Mutations in an antibody Fv against a Methanosarcina restriction endonuclease

The target was a restriction endonuclease, possibly a single domain of it, from an unclassified Methanosarcina.

Target sequence: MDGYKFEEFMKCVYEDLGYSVYHTPFSGDQGADLILTSKRKTKIAVQVKRYSGKVSNSAVQEVVAAKGFYKCTEGIVVTNSYFTDSAKQLAEANFIDLVDRNELEKLINTIHD

Starting Fv, numbered sequentially along each chain: VH: EVQLVESGGGLVQPGGSLRLSCAASGFTIENYFMHWVRQSPGKGLEWVARINVYDGSTRYADSVKGRFTISADTSKNTAYLQMNSLRAEDTAIYYCSRGLISTDGSLRYWGQGTLVTVSS VL: DIQMTQSPILLSASVGDRVTITCRASQDISYSLAWYQQRTNGSPRLLIYSATSLQSGVPSRFSGSRSGTDFTLTISSLQPEDIADYYCQQYYKLPFTFGAGTKVEIK

Predicted starting complex, target first:
Amino acid sequence: MDGYKFEEFMKCVYEDLGYSVYHTPFSGDQGADLILTSKRKTKIAVQVKRYSGKVSNSAVQEVVAAKGFYKCTEGIVVTNSYFTDSAKQLAEANFIDLVDRNELEKLINTIHD
Amino acid sequence: EVQLVESGGGLVQPGGSLRLSCAASGFTIENYFMHWVRQSPGKGLEWVARINVYDGSTRYADSVKGRFTISADTSKNTAYLQMNSLRAEDTAIYYCSRGLISTDGSLRYWGQGTLVTVSS
Amino acid sequence: DIQMTQSPILLSASVGDRVTITCRASQDISYSLAWYQQRTNGSPRLLIYSATSLQSGVPSRFSGSRSGTDFTLTISSLQPEDIADYYCQQYYKLPFTFGAGTKVEIK
Repeated sequence: MDGYKFEEFMKCVYEDLGYSVYHTPFSGDQGADLILTSKRKTKIAVQVKRYSGKVSNSAVQEVVAAKGFYKCTEGIVVTNSYFTDSAKQLAEANFIDLVDRNELEKLINTIHD
Repeated sequence: EVQLVESGGGLVQPGGSLRLSCAASGFTIENYFMHWVRQSPGKGLEWVARINVYDGSTRYADSVKGRFTISADTSKNTAYLQMNSLRAEDTAIYYCSRGLISTDGSLRYWGQGTLVTVSS
Repeated sequence: DIQMTQSPILLSASVGDRVTITCRASQDISYSLAWYQQRTNGSPRLLIYSATSLQSGVPSRFSGSRSGTDFTLTISSLQPEDIADYYCQQYYKLPFTFGAGTKVEIK
């Protein structure tokens, strides 16, 4: 699954969870691929990474910046892979949720349950 | 910075009722699954109930169905466990816990717990 | 309900020892397995999620592994602060279920 198809898949996942989802333009990289809007109008910045290797803290840095730019209260990095220790440390310090391959499988199962 | 603080535990007679509260800070509960888990010497750790705060859906352990009700109030950033028709076997420390955004997954944060004792 | 069989119940080891705690699930649970630490008078603390992923802030001496329905928590070099009870938990499907626990002590 290529990176754009993975982003569209994740958009569908979050739409099925009941969020309104804006897929940001790929050329306007402000650090998020998706912006989720809740029923209470709060926003969540989501960075989607399709990788063969581990996702580094740079993805977390991007989503932190996107939270500021899009005025989001929450941030997520989701991947079909795994995170480096430095990514986990930075995410904890900045309150970013990290969803690796195995947690993504659980998220998808939440929709089907 | 994420904190969960349980309250409302105490001593109650069999057949009585208690309402537990789980006050959250450092995040807003709107997008999370919130859980109650209890711990007793006889049964160890036992999952009790879950609410998906975003859609309001609830699930319960068979041992508490019909007696306990989990709920949430986003304006107070607080989850609740209403416990009715209490039995001696409900005696435990009750923890609330939170996972990731929008997933019924691992229990990432736990409160300090509140003791419920059901005894004559 | 999915049963989680945890062993040993008691583990006594020296500082610096490699220690291993195991959990067996009664059916396939994929990677939906967590390990928790609970110190005396404390609440559970997440160590490992998704069977193998280290939670942020947890020392790198902790690791998790999976072989089918058998799951392992390893402490590569036991430290005095690792005296605690340890629990596995499946979150594959409700009701979530826990192992009976392993008490780790320093001899």

None of these binders was made or assayed; all structures and binding effects were computed.

Mutant 1. Applied to the starting design, light L54F with light Y92I was predicted to disfavor binding. Light F54 kept the backbone hydrogen bond to target K88 and added packing against target D85. Light I92, however, only grazed target K106, where the tyrosine had made a backbone hydrogen bond. That loss may have outweighed the new packing, and the starting design remained the current lead.

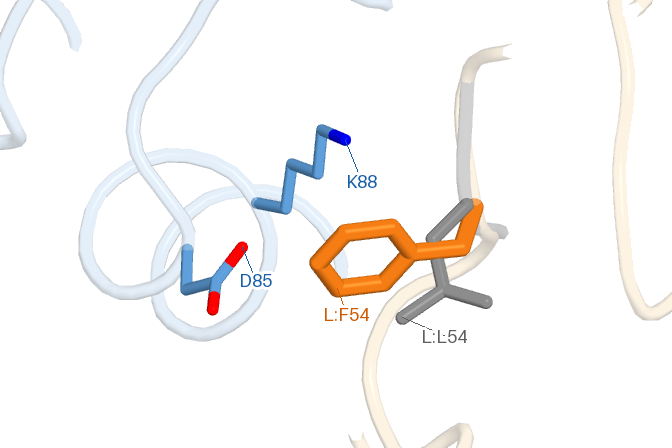
Light L54F near target D85 and K88, with the old side chain gray, the new one orange and target residues blue. Only one of the repeated predictions is pictured each time, with dashes for its possible hydrogen bonds; the discussion ignores those that don't recur across predictions.

Mutant 2. Modelled binding after heavy S102Y and light S53N deteriorated. Heavy Y102 retained the serine's hydrogen bond to target Y19 and packed against target L17 and Y19, while light N53 still bonded to target D100. Elsewhere, heavy D104 and light Y91 lost contacts with target K106, and heavy N31 stopped packing on target Y19. The cost may have come from these indirect changes. Neither mutation was kept.

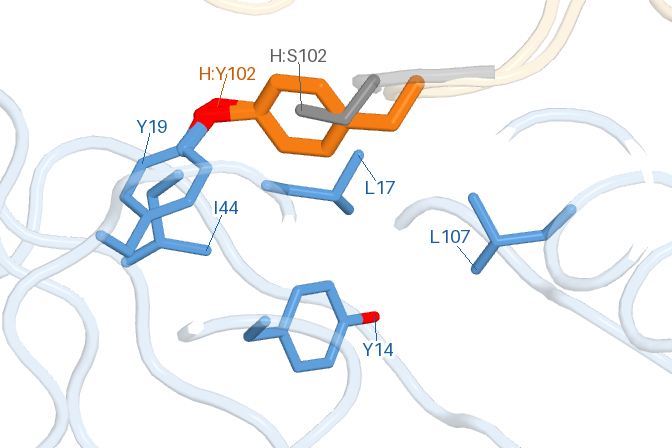
Heavy S102Y with target Y14, L17, Y19, I44 and L107.

Mutant 3. The expected effect on affinity of light T52V and S53V was detrimental. Light position 52 made no stable contact with either side chain. Light V53 packed against target Y82 and K88, but lacked the hydroxyl that had bonded to target D100. Leaving that carboxylate without its partner was a plausible cost, and the current lead stood.

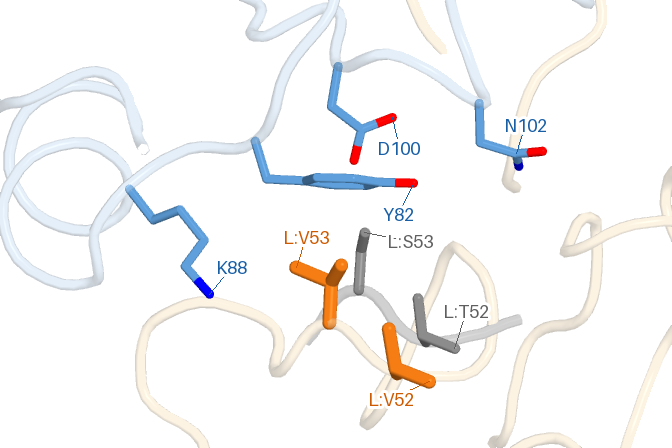
Light S53V and T52V with target Y82, K88, D100 and N102.

Mutant 4. What heavy S106E, light S32T and light F96W did to predicted binding was strengthen it. The contacts did not explain why. Heavy E106 placed a negative charge near target E103, normally an unfavorable arrangement. Light T32 lost the serine's faint contact with target K106, while the larger light W96 just reached that lysine. Heavy T103 gained packing on target K106 as heavy D104 lost its backbone bond to it. All three mutations were carried forward in the current lead.

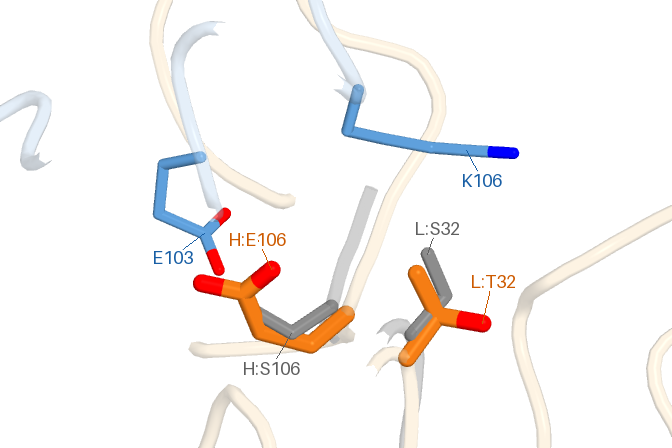
Heavy S106E and light S32T with target E103 and K106.

Mutant 5. The short version for heavy E30T and F33T: likely much worse binding. No reliable complex emerged, so the new contacts could not be read. Heavy E30 had hydrogen-bonded to target S38, T42 and the R40 backbone, and heavy F33 had packed against target T110. The shorter threonines may have been unable to span those distances. Both were discarded.

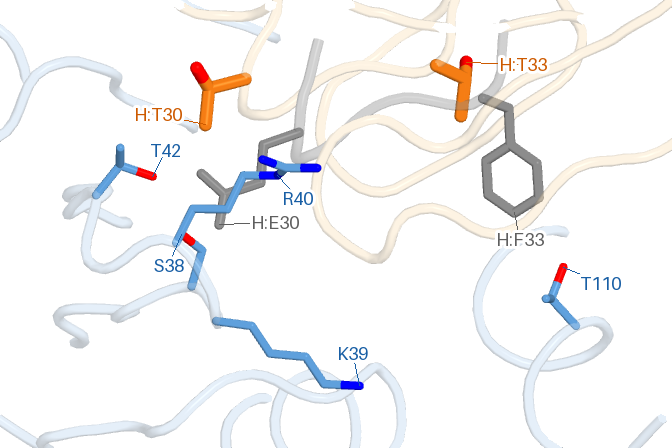
Heavy E30T and F33T with target S38, K39, R40, T42 and T110.

Mutant 6. In this model, heavy L100N and R108K appeared to leave the binder worse at binding the target. Heavy N100 exchanged the leucine's packing on target D97 and E103 for a hydrogen bond to the latter. Heavy K108 formed a salt bridge with target E92, whereas the arginine had lightly touched target E103. Light S50 also lost its bond to target E103. The new polar contacts apparently did not repay the losses, and the current lead was unchanged.

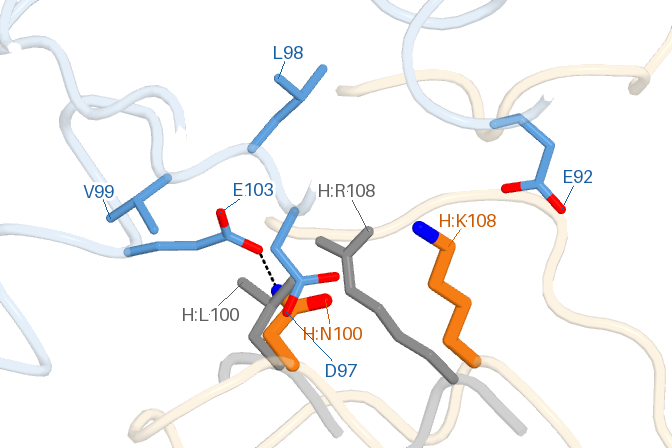
Heavy L100N and R108K with target E92, D97, L98, V99 and E103.

Mutant 7. Applied to the current lead, light Y49P with light S50A was computed to favor binding. Proline gave up most of the tyrosine's contact with target E103. Light A50 lost the serine's hydrogen bond to that glutamate, but packed against target N102 and E103 and made a backbone bond to the asparagine. Heavy D104 regained its bond to target K106, light T32 packed on that lysine, and light S30 bonded to target E105, though some other contacts lapsed. Smaller side chains may have let the light chain settle better against this target helix. The pair joined the current lead.

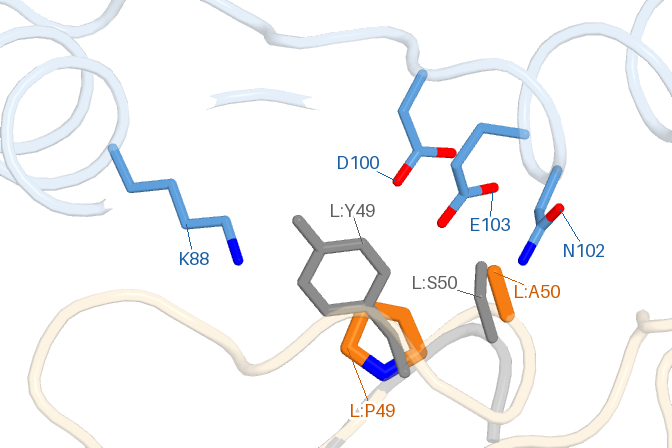
Light S50A and Y49P with target K88, D100, N102 and E103.

Mutant 8. Predicted binding after heavy S102H improved. In the current lead, the serine only skimmed target L17, Y19, L107 and T110. Histidine packed against target Y14, L17 and Y19 and hydrogen-bonded to the last of these. A compact ring with polar nitrogens probably suited this patch of leucine and tyrosines. Tyrosine had made similar contacts in mutant 2, but alongside another mutation and in an earlier background, so the rings were never directly compared. This mutant became the current lead.

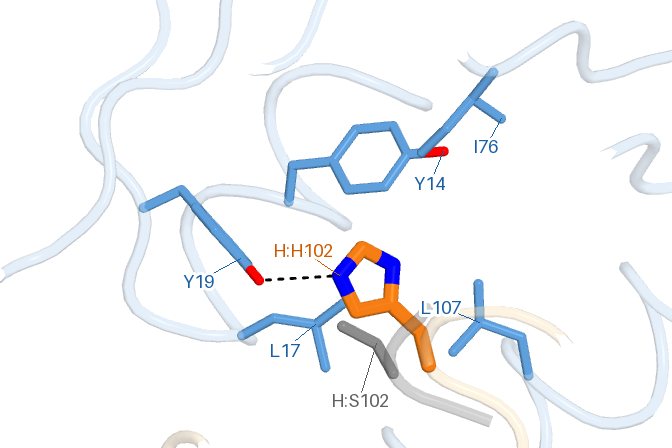
Heavy S102H with target Y14, L17, Y19, I76 and L107.

Mutant 9. The computed effect on affinity of heavy I101L was detrimental. Leucine kept the packing on target I76 and D97, reached target I44 and added a backbone bond to target D97. However, heavy Y32 lost its hydrogen bond to target D97, and heavy Y109 lost its bond to target E92. Moving the side-chain branch may have shifted the neighboring residues, so that richer local contact came at a net cost. Isoleucine was retained.

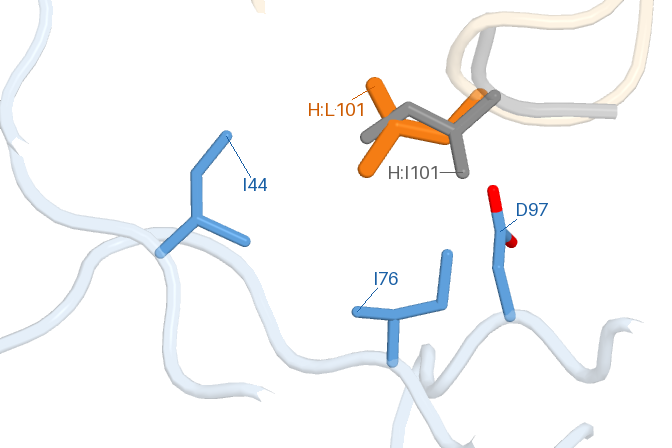
Heavy I101L with target I44, I76 and D97.

Mutant 10. What heavy I101W, E106H and Y109R did to modelled binding was weaken it greatly. The complex could not be placed with confidence. Tryptophan may have been too bulky for the isoleucine's site against target I76 and D97. The mutant also replaced the tyrosine that had bonded to target E92 and the glutamate near target E103, so the cause stayed unresolved. The current lead stood.

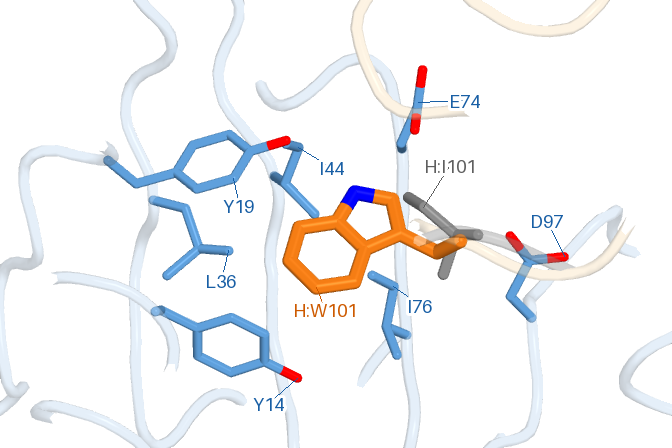
Heavy I101W with target Y14, Y19, L36, I44, E74, I76 and D97.

Mutant 11. The short version for heavy T28G and I101R: likely far worse binding. Again there was no dependable binding geometry. Glycine removed the side chain of a residue that had hydrogen-bonded to target E74. Arginine might have paired with target E74 or D97, but it also put a long, charged group where isoleucine had packed on target I76. Either mutation could have been responsible, and neither was kept.

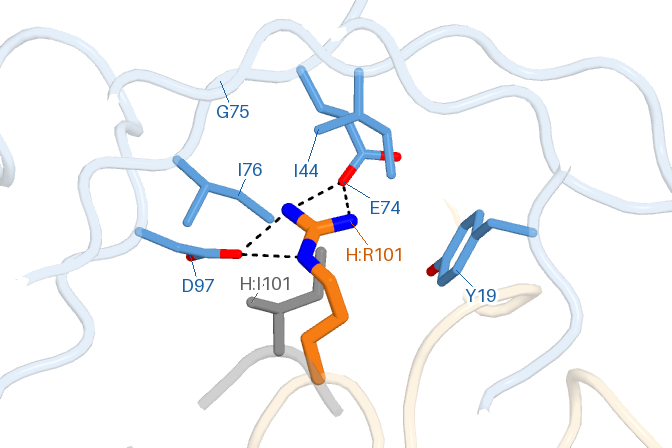
Heavy I101R with target Y19, I44, E74, G75, I76 and D97.

Mutant 12. In this model, heavy D104G, light T32L and light A50I appeared to leave the binder much worse at binding the target. The binder's position was too uncertain to assign contacts. Heavy D104 and light T32 had engaged target K106, and light A50 had lain against target N102 and E103. Larger side chains may have crowded this helix, while glycine may have loosened the heavy-chain loop. All three were dropped.

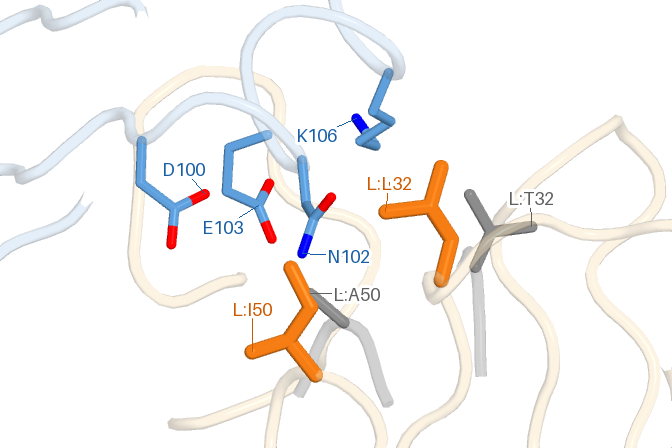
Light A50I and T32L with target D100, N102, E103 and K106.

Mutant 13. Applied to the current lead, heavy D55A, heavy I101L and light S30N were predicted to disfavor binding strongly. Heavy A55 lost a marginal contact with target K39, and light N30 hydrogen-bonded to target E105, which the serine by then only brushed. Heavy L101 made the same contacts as in mutant 9, and heavy Y32 again lost its bond to target D97. Heavy L100 also stopped packing on target V99, and heavy D104 lost its bond to target K106. The drop exceeded that for heavy I101L alone, suggesting an added cost from one or both companions. The current lead was retained.

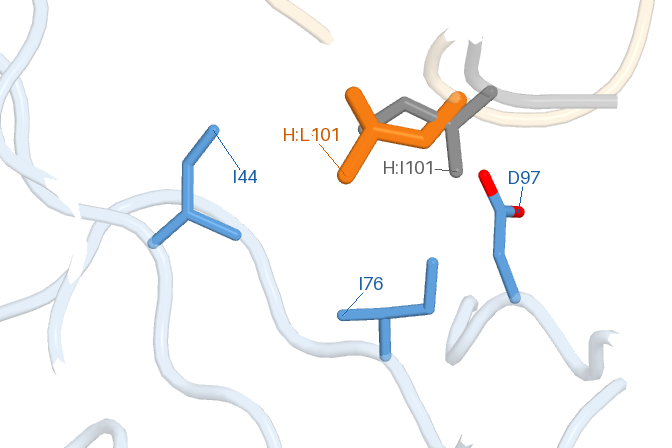
Heavy I101L with target I44, I76 and D97.

Mutant 14. Computed binding after heavy E30W and E106H deteriorated sharply. Heavy W30 packed along target S38, K39 and R40 but lost the glutamate's hydrogen bonds to target S38 and T42. Heavy H106 replaced the like-charge pairing with packing and a hydrogen bond to target E103, which looked favorable in itself. Together with mutant 5, this suggested that heavy position 30 needed glutamate's reach and polarity, although it was never mutated alone. Neither mutation was adopted.

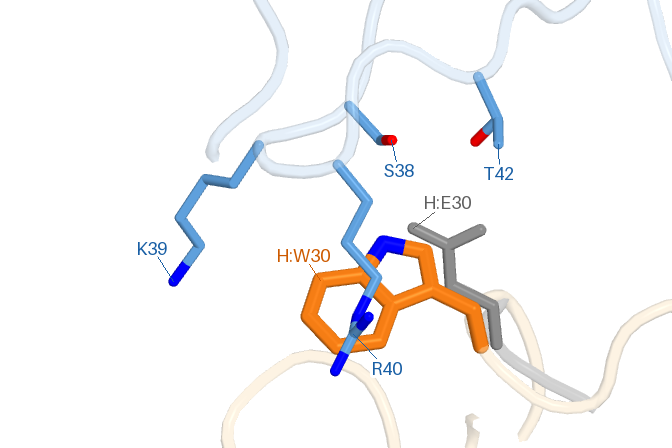
Heavy E30W with target S38, K39, R40 and T42.

Mutant 15. The expected effect on affinity of heavy E106A and light Y31R was detrimental. Alanine removed the negative charge near target E103 and made no lasting contact. Light R31 retained little of the tyrosine's packing on target N102. Heavy R108 also lost its salt bridge to target E103, and heavy D104 and Y109 lost their bonds to target K106 and E92, respectively. Heavy E106 may have helped hold its loop in shape, but its role was not isolated. Both mutations were discarded.

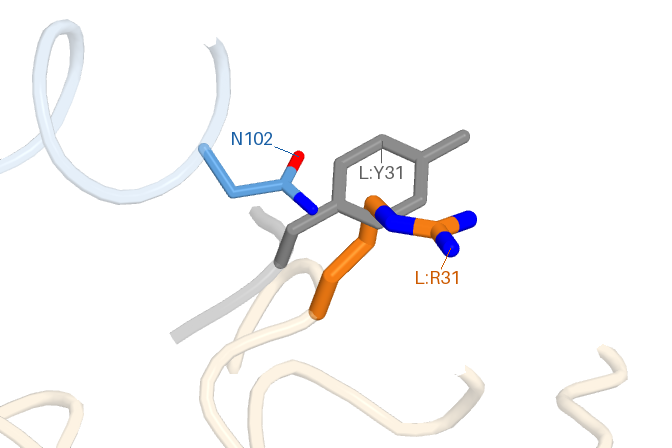
Light Y31R with target N102.

The best design was mutant 8, predicted to bind far better than the start, with a confidently modelled interface. It carried heavy S102H and S106E and light S32T, Y49P, S50A and F96W.

Final sequence: VH: EVQLVESGGGLVQPGGSLRLSCAASGFTIENYFMHWVRQSPGKGLEWVARINVYDGSTRYADSVKGRFTISADTSKNTAYLQMNSLRAEDTAIYYCSRGLIHTDGELRYWGQGTLVTVSS VL: DIQMTQSPILLSASVGDRVTITCRASQDISYTLAWYQQRTNGSPRLLIPAATSLQSGVPSRFSGSRSGTDFTLTISSLQPEDIADYYCQQYYKLPWTFGAGTKVEIK

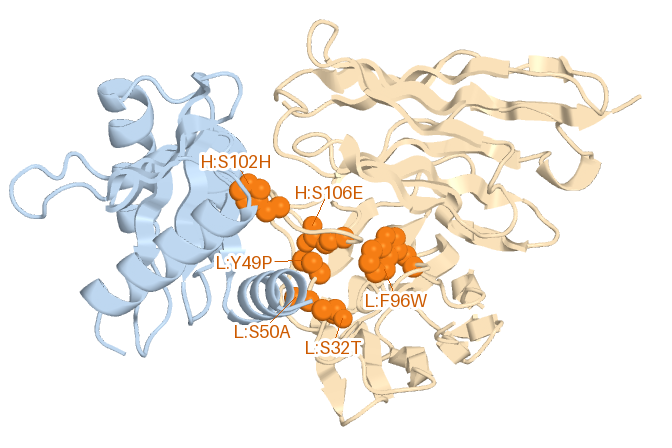
The whole final complex, with the target pale blue, the binder pale orange and side chains that differ from the start as orange spheres.

The clearest preferences in the predictions came from single mutations: histidine over serine at heavy 102, against target Y14, L17 and Y19, and isoleucine over leucine at heavy 101, against target I76 and D97. Combined mutations suggested keeping heavy E30 for hydrogen bonds to target S38 and T42, heavy L100 for packing on target D97, V99 and E103, and light S53 for its bond to target D100. Along the target helix bearing N102, E103 and K106, the predictions favored small residues at light 49 and 50, with tyrosine at light 31. The best design also met the target's acidic surface with salt bridges from heavy R98 to target D97 and heavy R108 to target E103, and with hydrogen bonds from heavy T28 and Y32 to target E74 and heavy Y109 to target E92. The predictions disfavored combinations that put a bulky or charged residue at heavy 101, enlarged light 32 and 50, or traded hydrogen bonds for packing at heavy 30 or light 53.